# A minibinder at the strand edge of dihydroneopterin aldolase

The starting design, an 85-residue minibinder, lays its fourth strand along the N-terminal strand of dihydroneopterin aldolase from Taibaiella and rests its first helix against a neighbouring loop. None of the binders here has been made or assayed, and all structures and binding effects are computed.

Target: MLTVSLAGVRFHAAIGLYPQEAFLLNEIEMQISVSVESGIDTLPLIDYTRLHSIAAASVSEPAALLETVVQRIVTAINLEYPGSKLSVAVRKLNPPMPGTVAHSEVKWES

Starting design: MKTRFLLKELLDENGDEIRVFLELDEDENKAYAILVIEKDGKPIIIEYEEPADANDPEDVEDAKEIALKFARKIIKQRGIKVIEL

Folding the sequences together gives this model.
Amino acid sequence: MLTVSLAGVRFHAAIGLYPQEAFLLNEIEMQISVSVESGIDTLPLIDYTRLHSIAAASVSEPAALLETVVQRIVTAINLEYPGSKLSVAVRKLNPPMPGTVAHSEVKWES
Amino acid sequence: MKTRFLLKELLDENGDEIRVFLELDEDENKAYAILVIEKDGKPIIIEYEEPADANDPEDVEDAKEIALKFARKIIKQRGIKVIEL
């Protein structure tokens, strides 16, 4: 099985429910893994530059929920690599919540 | 128990580090060929998983050879020009 992963991908994006989050952007961190069945002699090309572009595009438009960002990534990867196994995690660092919260996270696994 | 061995350390023409690991999972009877490419300070991880008995010296040597073969195939497939460290 071949797996290609990006870790620690970070953006500043307008993601969240509070109106101020459209201007005081949150730091968003992502991890994306794409897996396909393969033998050593028939390795498919999974383009990590394309995975990074999908990640960047997922936060290029505002969203109220992290789930929306995850859905954008999963939908785009499924179109480009149909039949692949996915692991997608999206985090909002230091979210505007009561107390001290290091991050909030939404994770998708197929 | 998982144990990771560094097999090779390379540099591409852009100065990006490429490290080749063999990782043995004794409990799952698996071997992972792992490339870590450090691009702009962010790791890109490309790995190939296969069955292997970590307690069989022939399986371990075969897994090492497969990990080196995997690295060469990925480097060629992606057109990476490699310079030794």
């Amino acid at each position: 099985m071949l797996t290609v992963s990006l870790a620690g991908v970070r953006f500043h994006a307008a993601i969240g429910l509070y109106p101020q989050e459209a201007f005081l952007l949150n730091e968003i961190e992502m991890q994306i893994s794409v897996s396909v069945e393969s033998g050593i002699d028939t390795l498919p090309l999974i383009d990590y530059t394309r995975l990074h572009s999908i990640a960047a595009a997922s936060v290029s438009e505002p969203a109220a929920l992290l789930e929306t960002v995850v859905q954008r990534i999963v939908t785009a990867i499924n179109l480009e690599y149909p039949g692949s196994k996915l692991s997608v995690a999206v985090r909002k660092l230091n979210p505007p919540m009561p107390g001290t919260v290091a991050h909030s996270e939404v994770k998708w696994e197929s | 128990m998982k144990t990771r061995f560094l097999l090779k350390e390379l540099l591409d023409e852009n100065g990006d580090e490429i490290r080749v690991f063999l990782e043995l999972d004794e409990d799952e009877n698996k071997a992972y060929a792992i490339l870590v490419i450090e691009k702009d300070g962010k790791p890109i991880i490309i790995e190939y998983e296969e069955p292997a008995d970590a307690n069989d010296p022939e399986d371990v040597e075969d897994a090492k050879e497969i990990a080196l073969k995997f690295a060469r195939k990925i480097i060629k497939q992606r057109g990476i020009k490699v310079i030794e460290l």

Binder Ile45, Glu47 and Glu49 pair, backbone to backbone, with target Ser5, Thr3 and Met1. Binder Ile44 and Ile46 lie against target Leu6 and Val4 respectively, and both reach target Tyr48. Binder Tyr48, Phe70 and Lys73 gather around target Ile40 and Leu43. Each variant is made from the running best, initially this design, and compared with it.

## The strand and helix facing the target

Y48R is predicted to diminish binding. The binder's Tyr48 covers target Gly39, Ile40 and Leu43 and hydrogen-bonds to the Ile40 backbone. The arginine variant cannot be placed reliably, but a flexible, charged chain plausibly suits this greasy patch less than a ring.

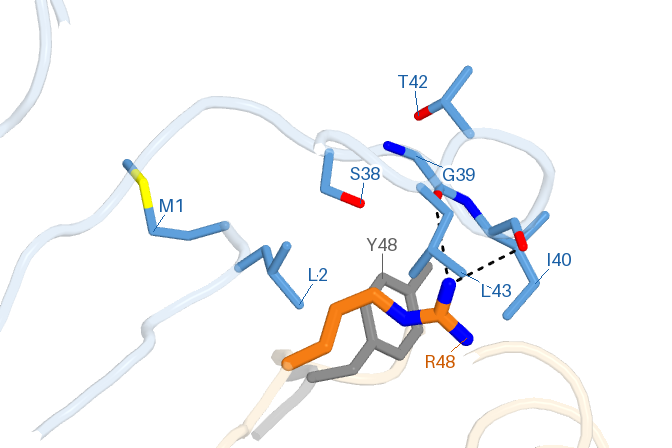
Y48R beside target Gly39, Ile40 and Leu43, with the old side chain gray, the new one orange and target residues blue. Only one of the repeated predictions is pictured each time, with dashes for its possible hydrogen bonds; the text follows the consensus of the predictions, so the two can differ.

Together, F70L, I74N and R78H bring a large predicted loss. In the binder's helix, Phe70 touches target Leu2, Ile40 and Leu43, Ile74 grazes target Leu43, and Arg78 lies against target Leu45 and Tyr48. The variant's position is uncertain; a thinner hydrophobic face may be responsible, though no mutation can be singled out.

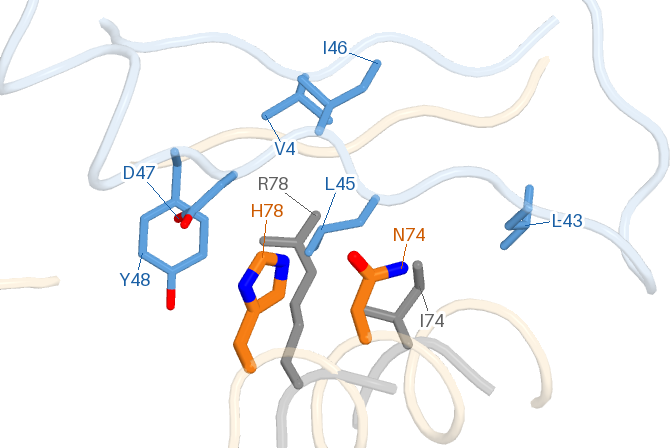
R78H and I74N near target Leu43, Leu45 and Tyr48.

Q77I leaves predicted binding about level. Isoleucine gives up the glutamine's hydrogen bond to the target Leu43 backbone but still touches target Leu45, so that bond seems dispensable.

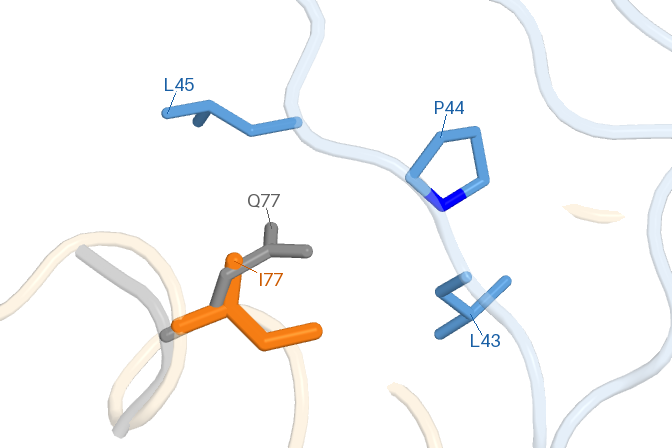
Q77I near target Leu43 and Leu45.

With I44M, E49F and K73H, the binder is far less likely to bind, by the model. The mutations alter the side chain on target Leu6 and Tyr48, the strand residue paired with target Met1, and a lysine that forms a salt bridge with target Asp41. No dependable arrangement emerges to separate their effects.

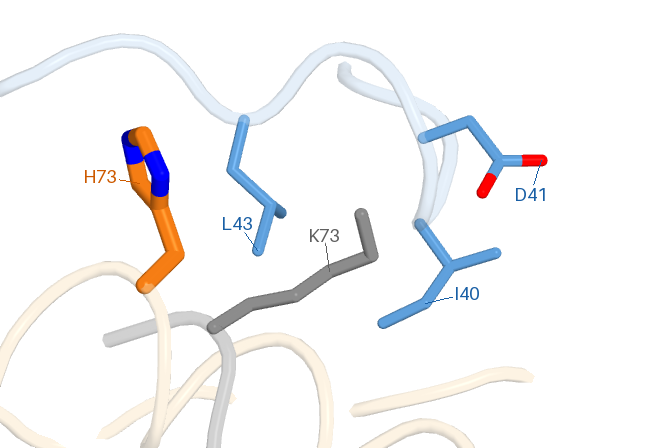
K73H, laid onto the earlier design's pose, near target Ile40, Asp41 and Leu43.

I37H gives a predicted loss. Binder Ile37, on the third strand, has no lasting target contact, and the variant's placement is unsure, so contacts offer no explanation.

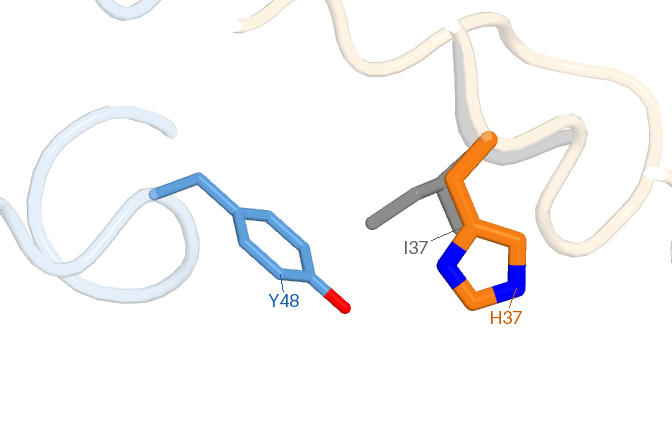
I37H near target Tyr48.

R78Q is predicted to boost binding greatly. Glutamine keeps the arginine's hydrogen bond to the target Ile46 backbone and its contact with target Tyr48, while contact with target Leu45 and the salt bridge from binder Lys73 lapse. An uncharged side chain may sit more comfortably on this largely nonpolar surface. This variant becomes the running best.

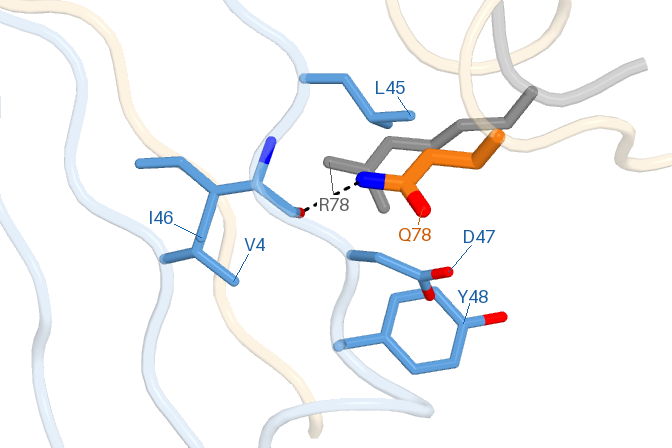
R78Q near target Leu45, Ile46 and Tyr48.

Combining I37L, E47R and Q77R causes a large predicted loss. Binder Leu37 settles against target Tyr48 and binder Arg77 bonds to the backbone of target Leu43 and Pro44. Binder Arg47, however, keeps only its backbone pairing with target Thr3, and binder Lys42 now lies near target Arg10. Charge repulsion may contribute, but the cause is not isolated.

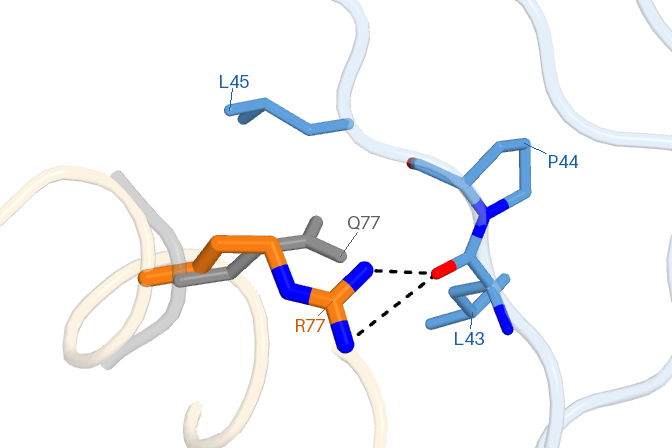
Q77R near target Leu43, Pro44 and Leu45.

## Along the paired strand

P43D yields a predicted gain and is carried forward. Like proline, the binder's aspartate pairs with the backbone of target Ala7, and neighbouring binder Lys42 now reaches target His52. Removing proline's rigid ring may let this end of the strand settle better.

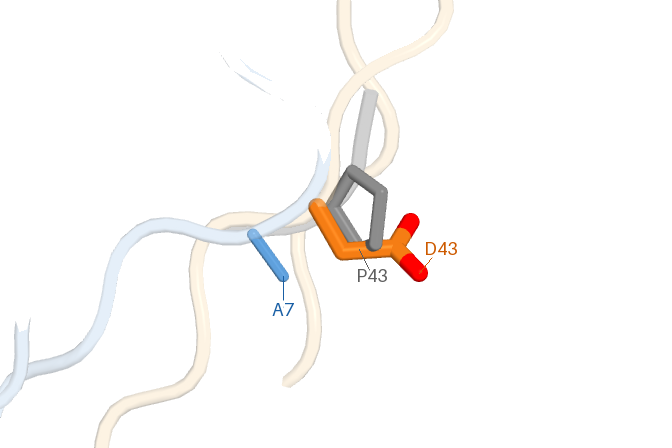
P43D beside target Ala7.

I46F makes the design more likely to bind, by the model, and joins the running best. At this stage binder Ile46 touches only target Val4, whereas phenylalanine spans target Val4 and Tyr48. The larger ring probably fills the space between them, although binder Glu47 and Gln78 lose side-chain packing against target Thr3 and Tyr48 respectively.

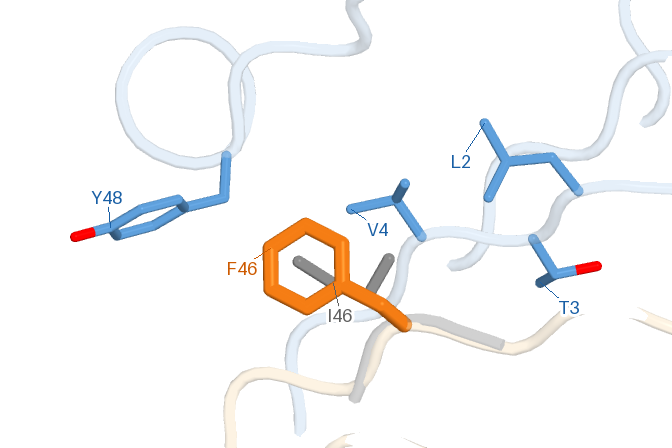
I46F near target Val4 and Tyr48.

At the same position, F46H is predicted to diminish binding. Histidine retains target Val4 but not target Tyr48, and binder Gln78 loses its bond to the target Ile46 backbone. The site appears to prefer a larger, nonpolar ring.

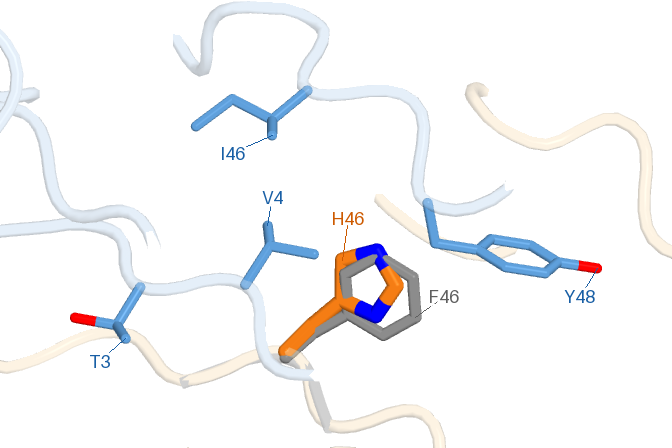
F46H near target Val4 and Tyr48.

I44M, now alone, produces a large predicted loss. Methionine touches target Leu6 and Tyr48 just as isoleucine does, and only binder Lys42's contact with target His52 disappears. That hardly explains so large an effect; isoleucine's branched shape, which favors strands, may matter.

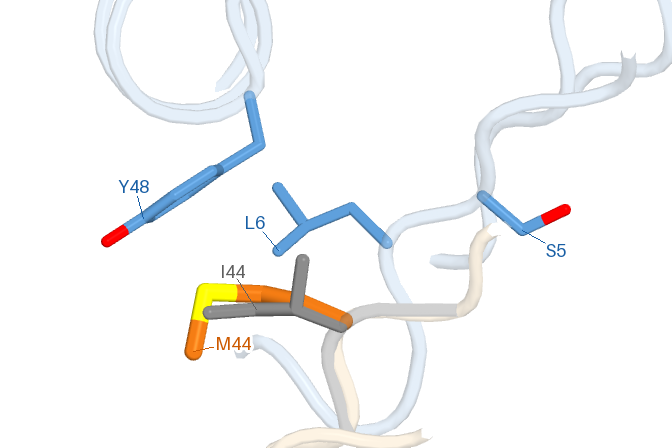
I44M near target Leu6 and Tyr48.

## Around the target's loop

F70W sharply diminishes predicted binding. Phenylalanine reaches target Leu2, Ile40 and Leu43, but tryptophan keeps only Ile40. Nearby, binder Tyr48 shifts from target Leu43 toward Ser38, and binder Lys69 loses target Ile40 and its salt bridge with Asp41. The bulkier ring seems to pry this cluster apart.

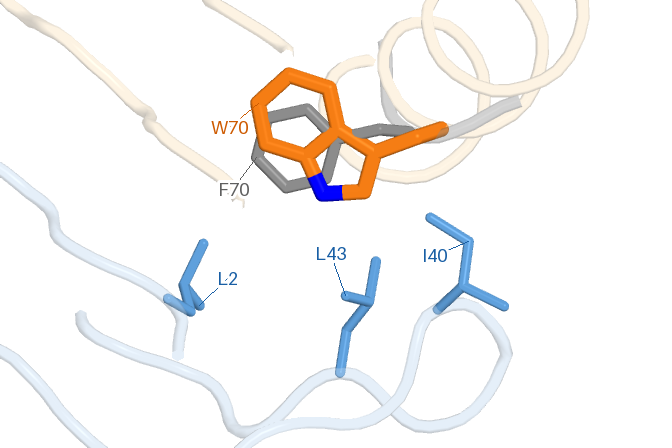
F70W near target Leu2, Ile40 and Leu43.

For Q77F the result is a predicted loss. Binder Gln77 bonds to the backbone of target Leu43 and Pro44 and touches Leu45, while phenylalanine merely rests on Leu43. Since isoleucine was tolerated without such bonding, the ring's shape or the lost Leu45 contact is the likelier cause.

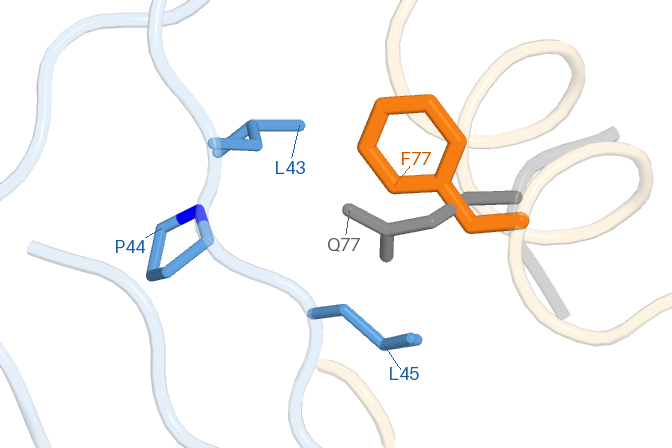
Q77F near target Leu43, Pro44 and Leu45.

Y48F makes little difference to predicted binding. The binder's ring still covers target Gly39, Ile40 and Leu43 without the hydrogen bond to the Ile40 backbone. Taken with the arginine result, this suggests that the ring matters more than its hydroxyl. Tyrosine stays.

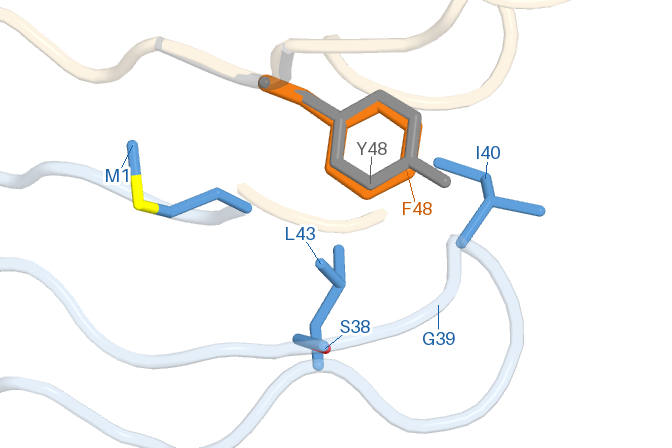
Y48F beside target Gly39, Ile40 and Leu43.

## The target's helix and the interface rim

R19E, I37Y and K42M together are predicted to boost binding, and all three enter the running best. Binder Tyr37 leans on target Tyr48, which isoleucine did not steadily reach. Binder Met42 touches target Val9 and His52, where lysine touched Gly8 and His52, and binder Gln78 gains a bond to the target Tyr48 backbone. Binder position 19 has no lasting contact either way. Added hydrophobic cover is a plausible reason, but credit belongs to the group.

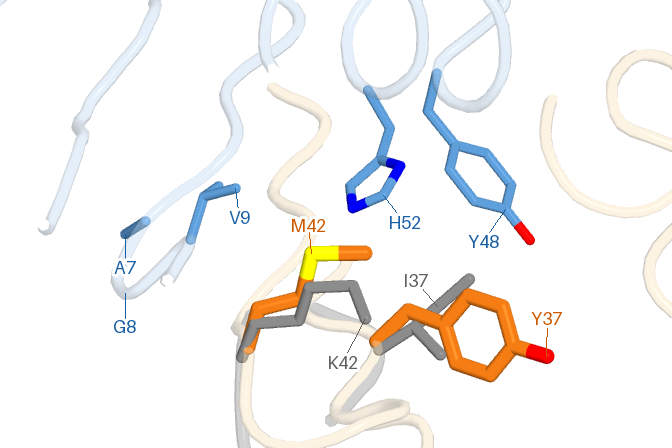
K42M and I37Y near target Val9, Tyr48 and His52.

Predicted binding holds steady with I74L, which is not kept. Isoleucine brushes target Leu2 and leucine brushes target Leu43, so either appears adequate at this marginal position.

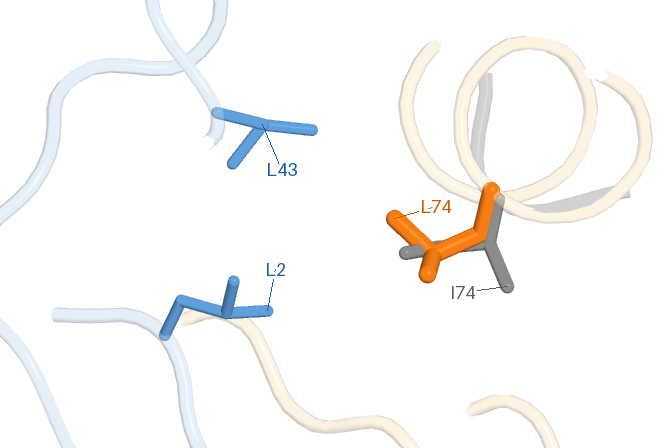
I74L near target Leu2 and Leu43.

D43L is likewise neutral in the model, and aspartate remains. Both residues pair with target Ala7 through the backbone, supporting the idea that the earlier gain came from removing proline rather than adding charge.

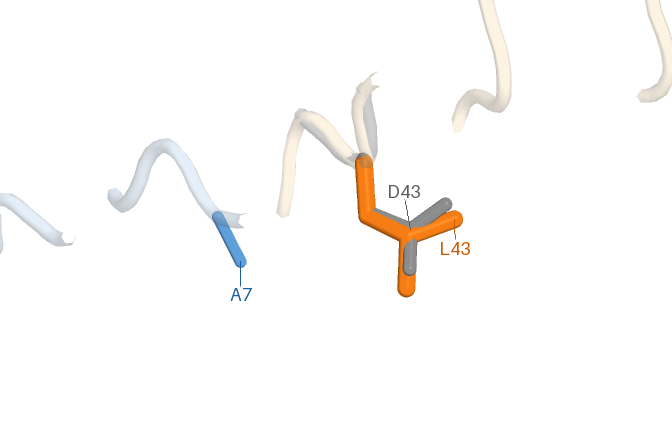
D43L beside target Ala7.

Q78F brings no clear predicted change and is not adopted. Phenylalanine trades glutamine's bonds to the backbone of target Ile46 and Tyr48 for contact with target Leu45, Asp47 and Tyr48, while binder Tyr37 loses target Tyr48. Packing may offset the lost bonds, and both residues avoid arginine's charge.

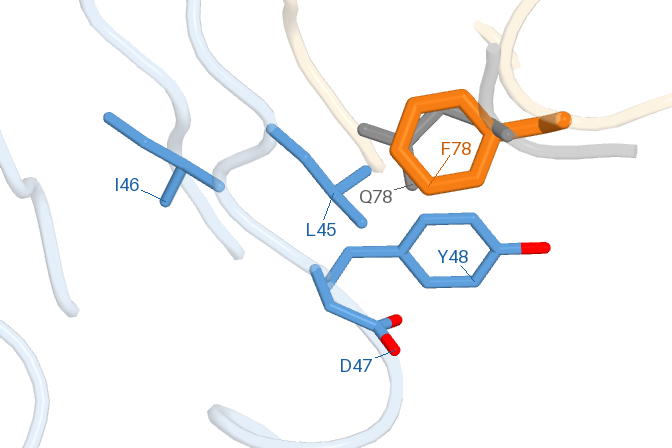
Q78F near target Leu45, Ile46, Asp47 and Tyr48.

## The interface as a whole

The best design carries R19E, I37Y, K42M, P43D, I46F and R78Q. It is far more likely to bind than the start, by the model, and its interface is predicted with confidence.

Final design: MKTRFLLKELLDENGDEIEVFLELDEDENKAYAILVYEKDGMDIIFEYEEPADANDPEDVEDAKEIALKFARKIIKQQGIKVIEL

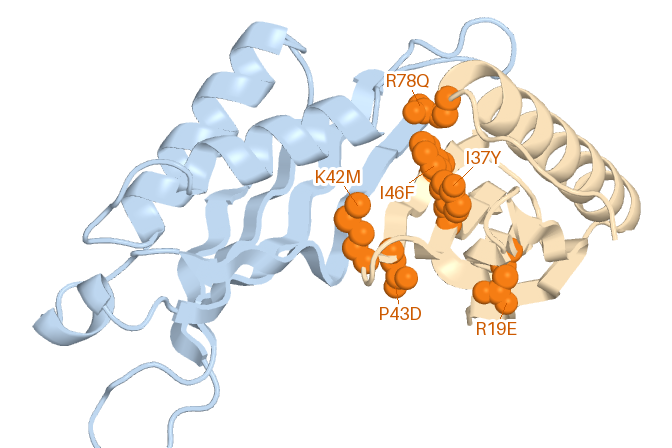
The whole final complex, with the target pale blue, the binder pale orange and side chains that differ from the start as orange spheres.

The predictions favor a binder strand paired with target Met1, Thr3, Ser5 and Ala7, without proline at binder position 43. Beside target Val4, Leu6 and Tyr48, they favor isoleucine over methionine at binder position 44, and phenylalanine over isoleucine or histidine at 46. Around target Ile40 and Leu43, they favor tyrosine or phenylalanine at binder position 48 and phenylalanine at 70, with arginine at the former and tryptophan at the latter best avoided.

On the binder's helix, glutamine or isoleucine suits position 77, where phenylalanine fares worse, and uncharged glutamine or phenylalanine suits 78 better than arginine. Binder Tyr37 and Met42 extend the contact toward target Tyr48, Val9 and His52, though they are favored only jointly with Glu19. Throughout, well-fitted nonpolar surface appears to count for more than any single side-chain hydrogen bond.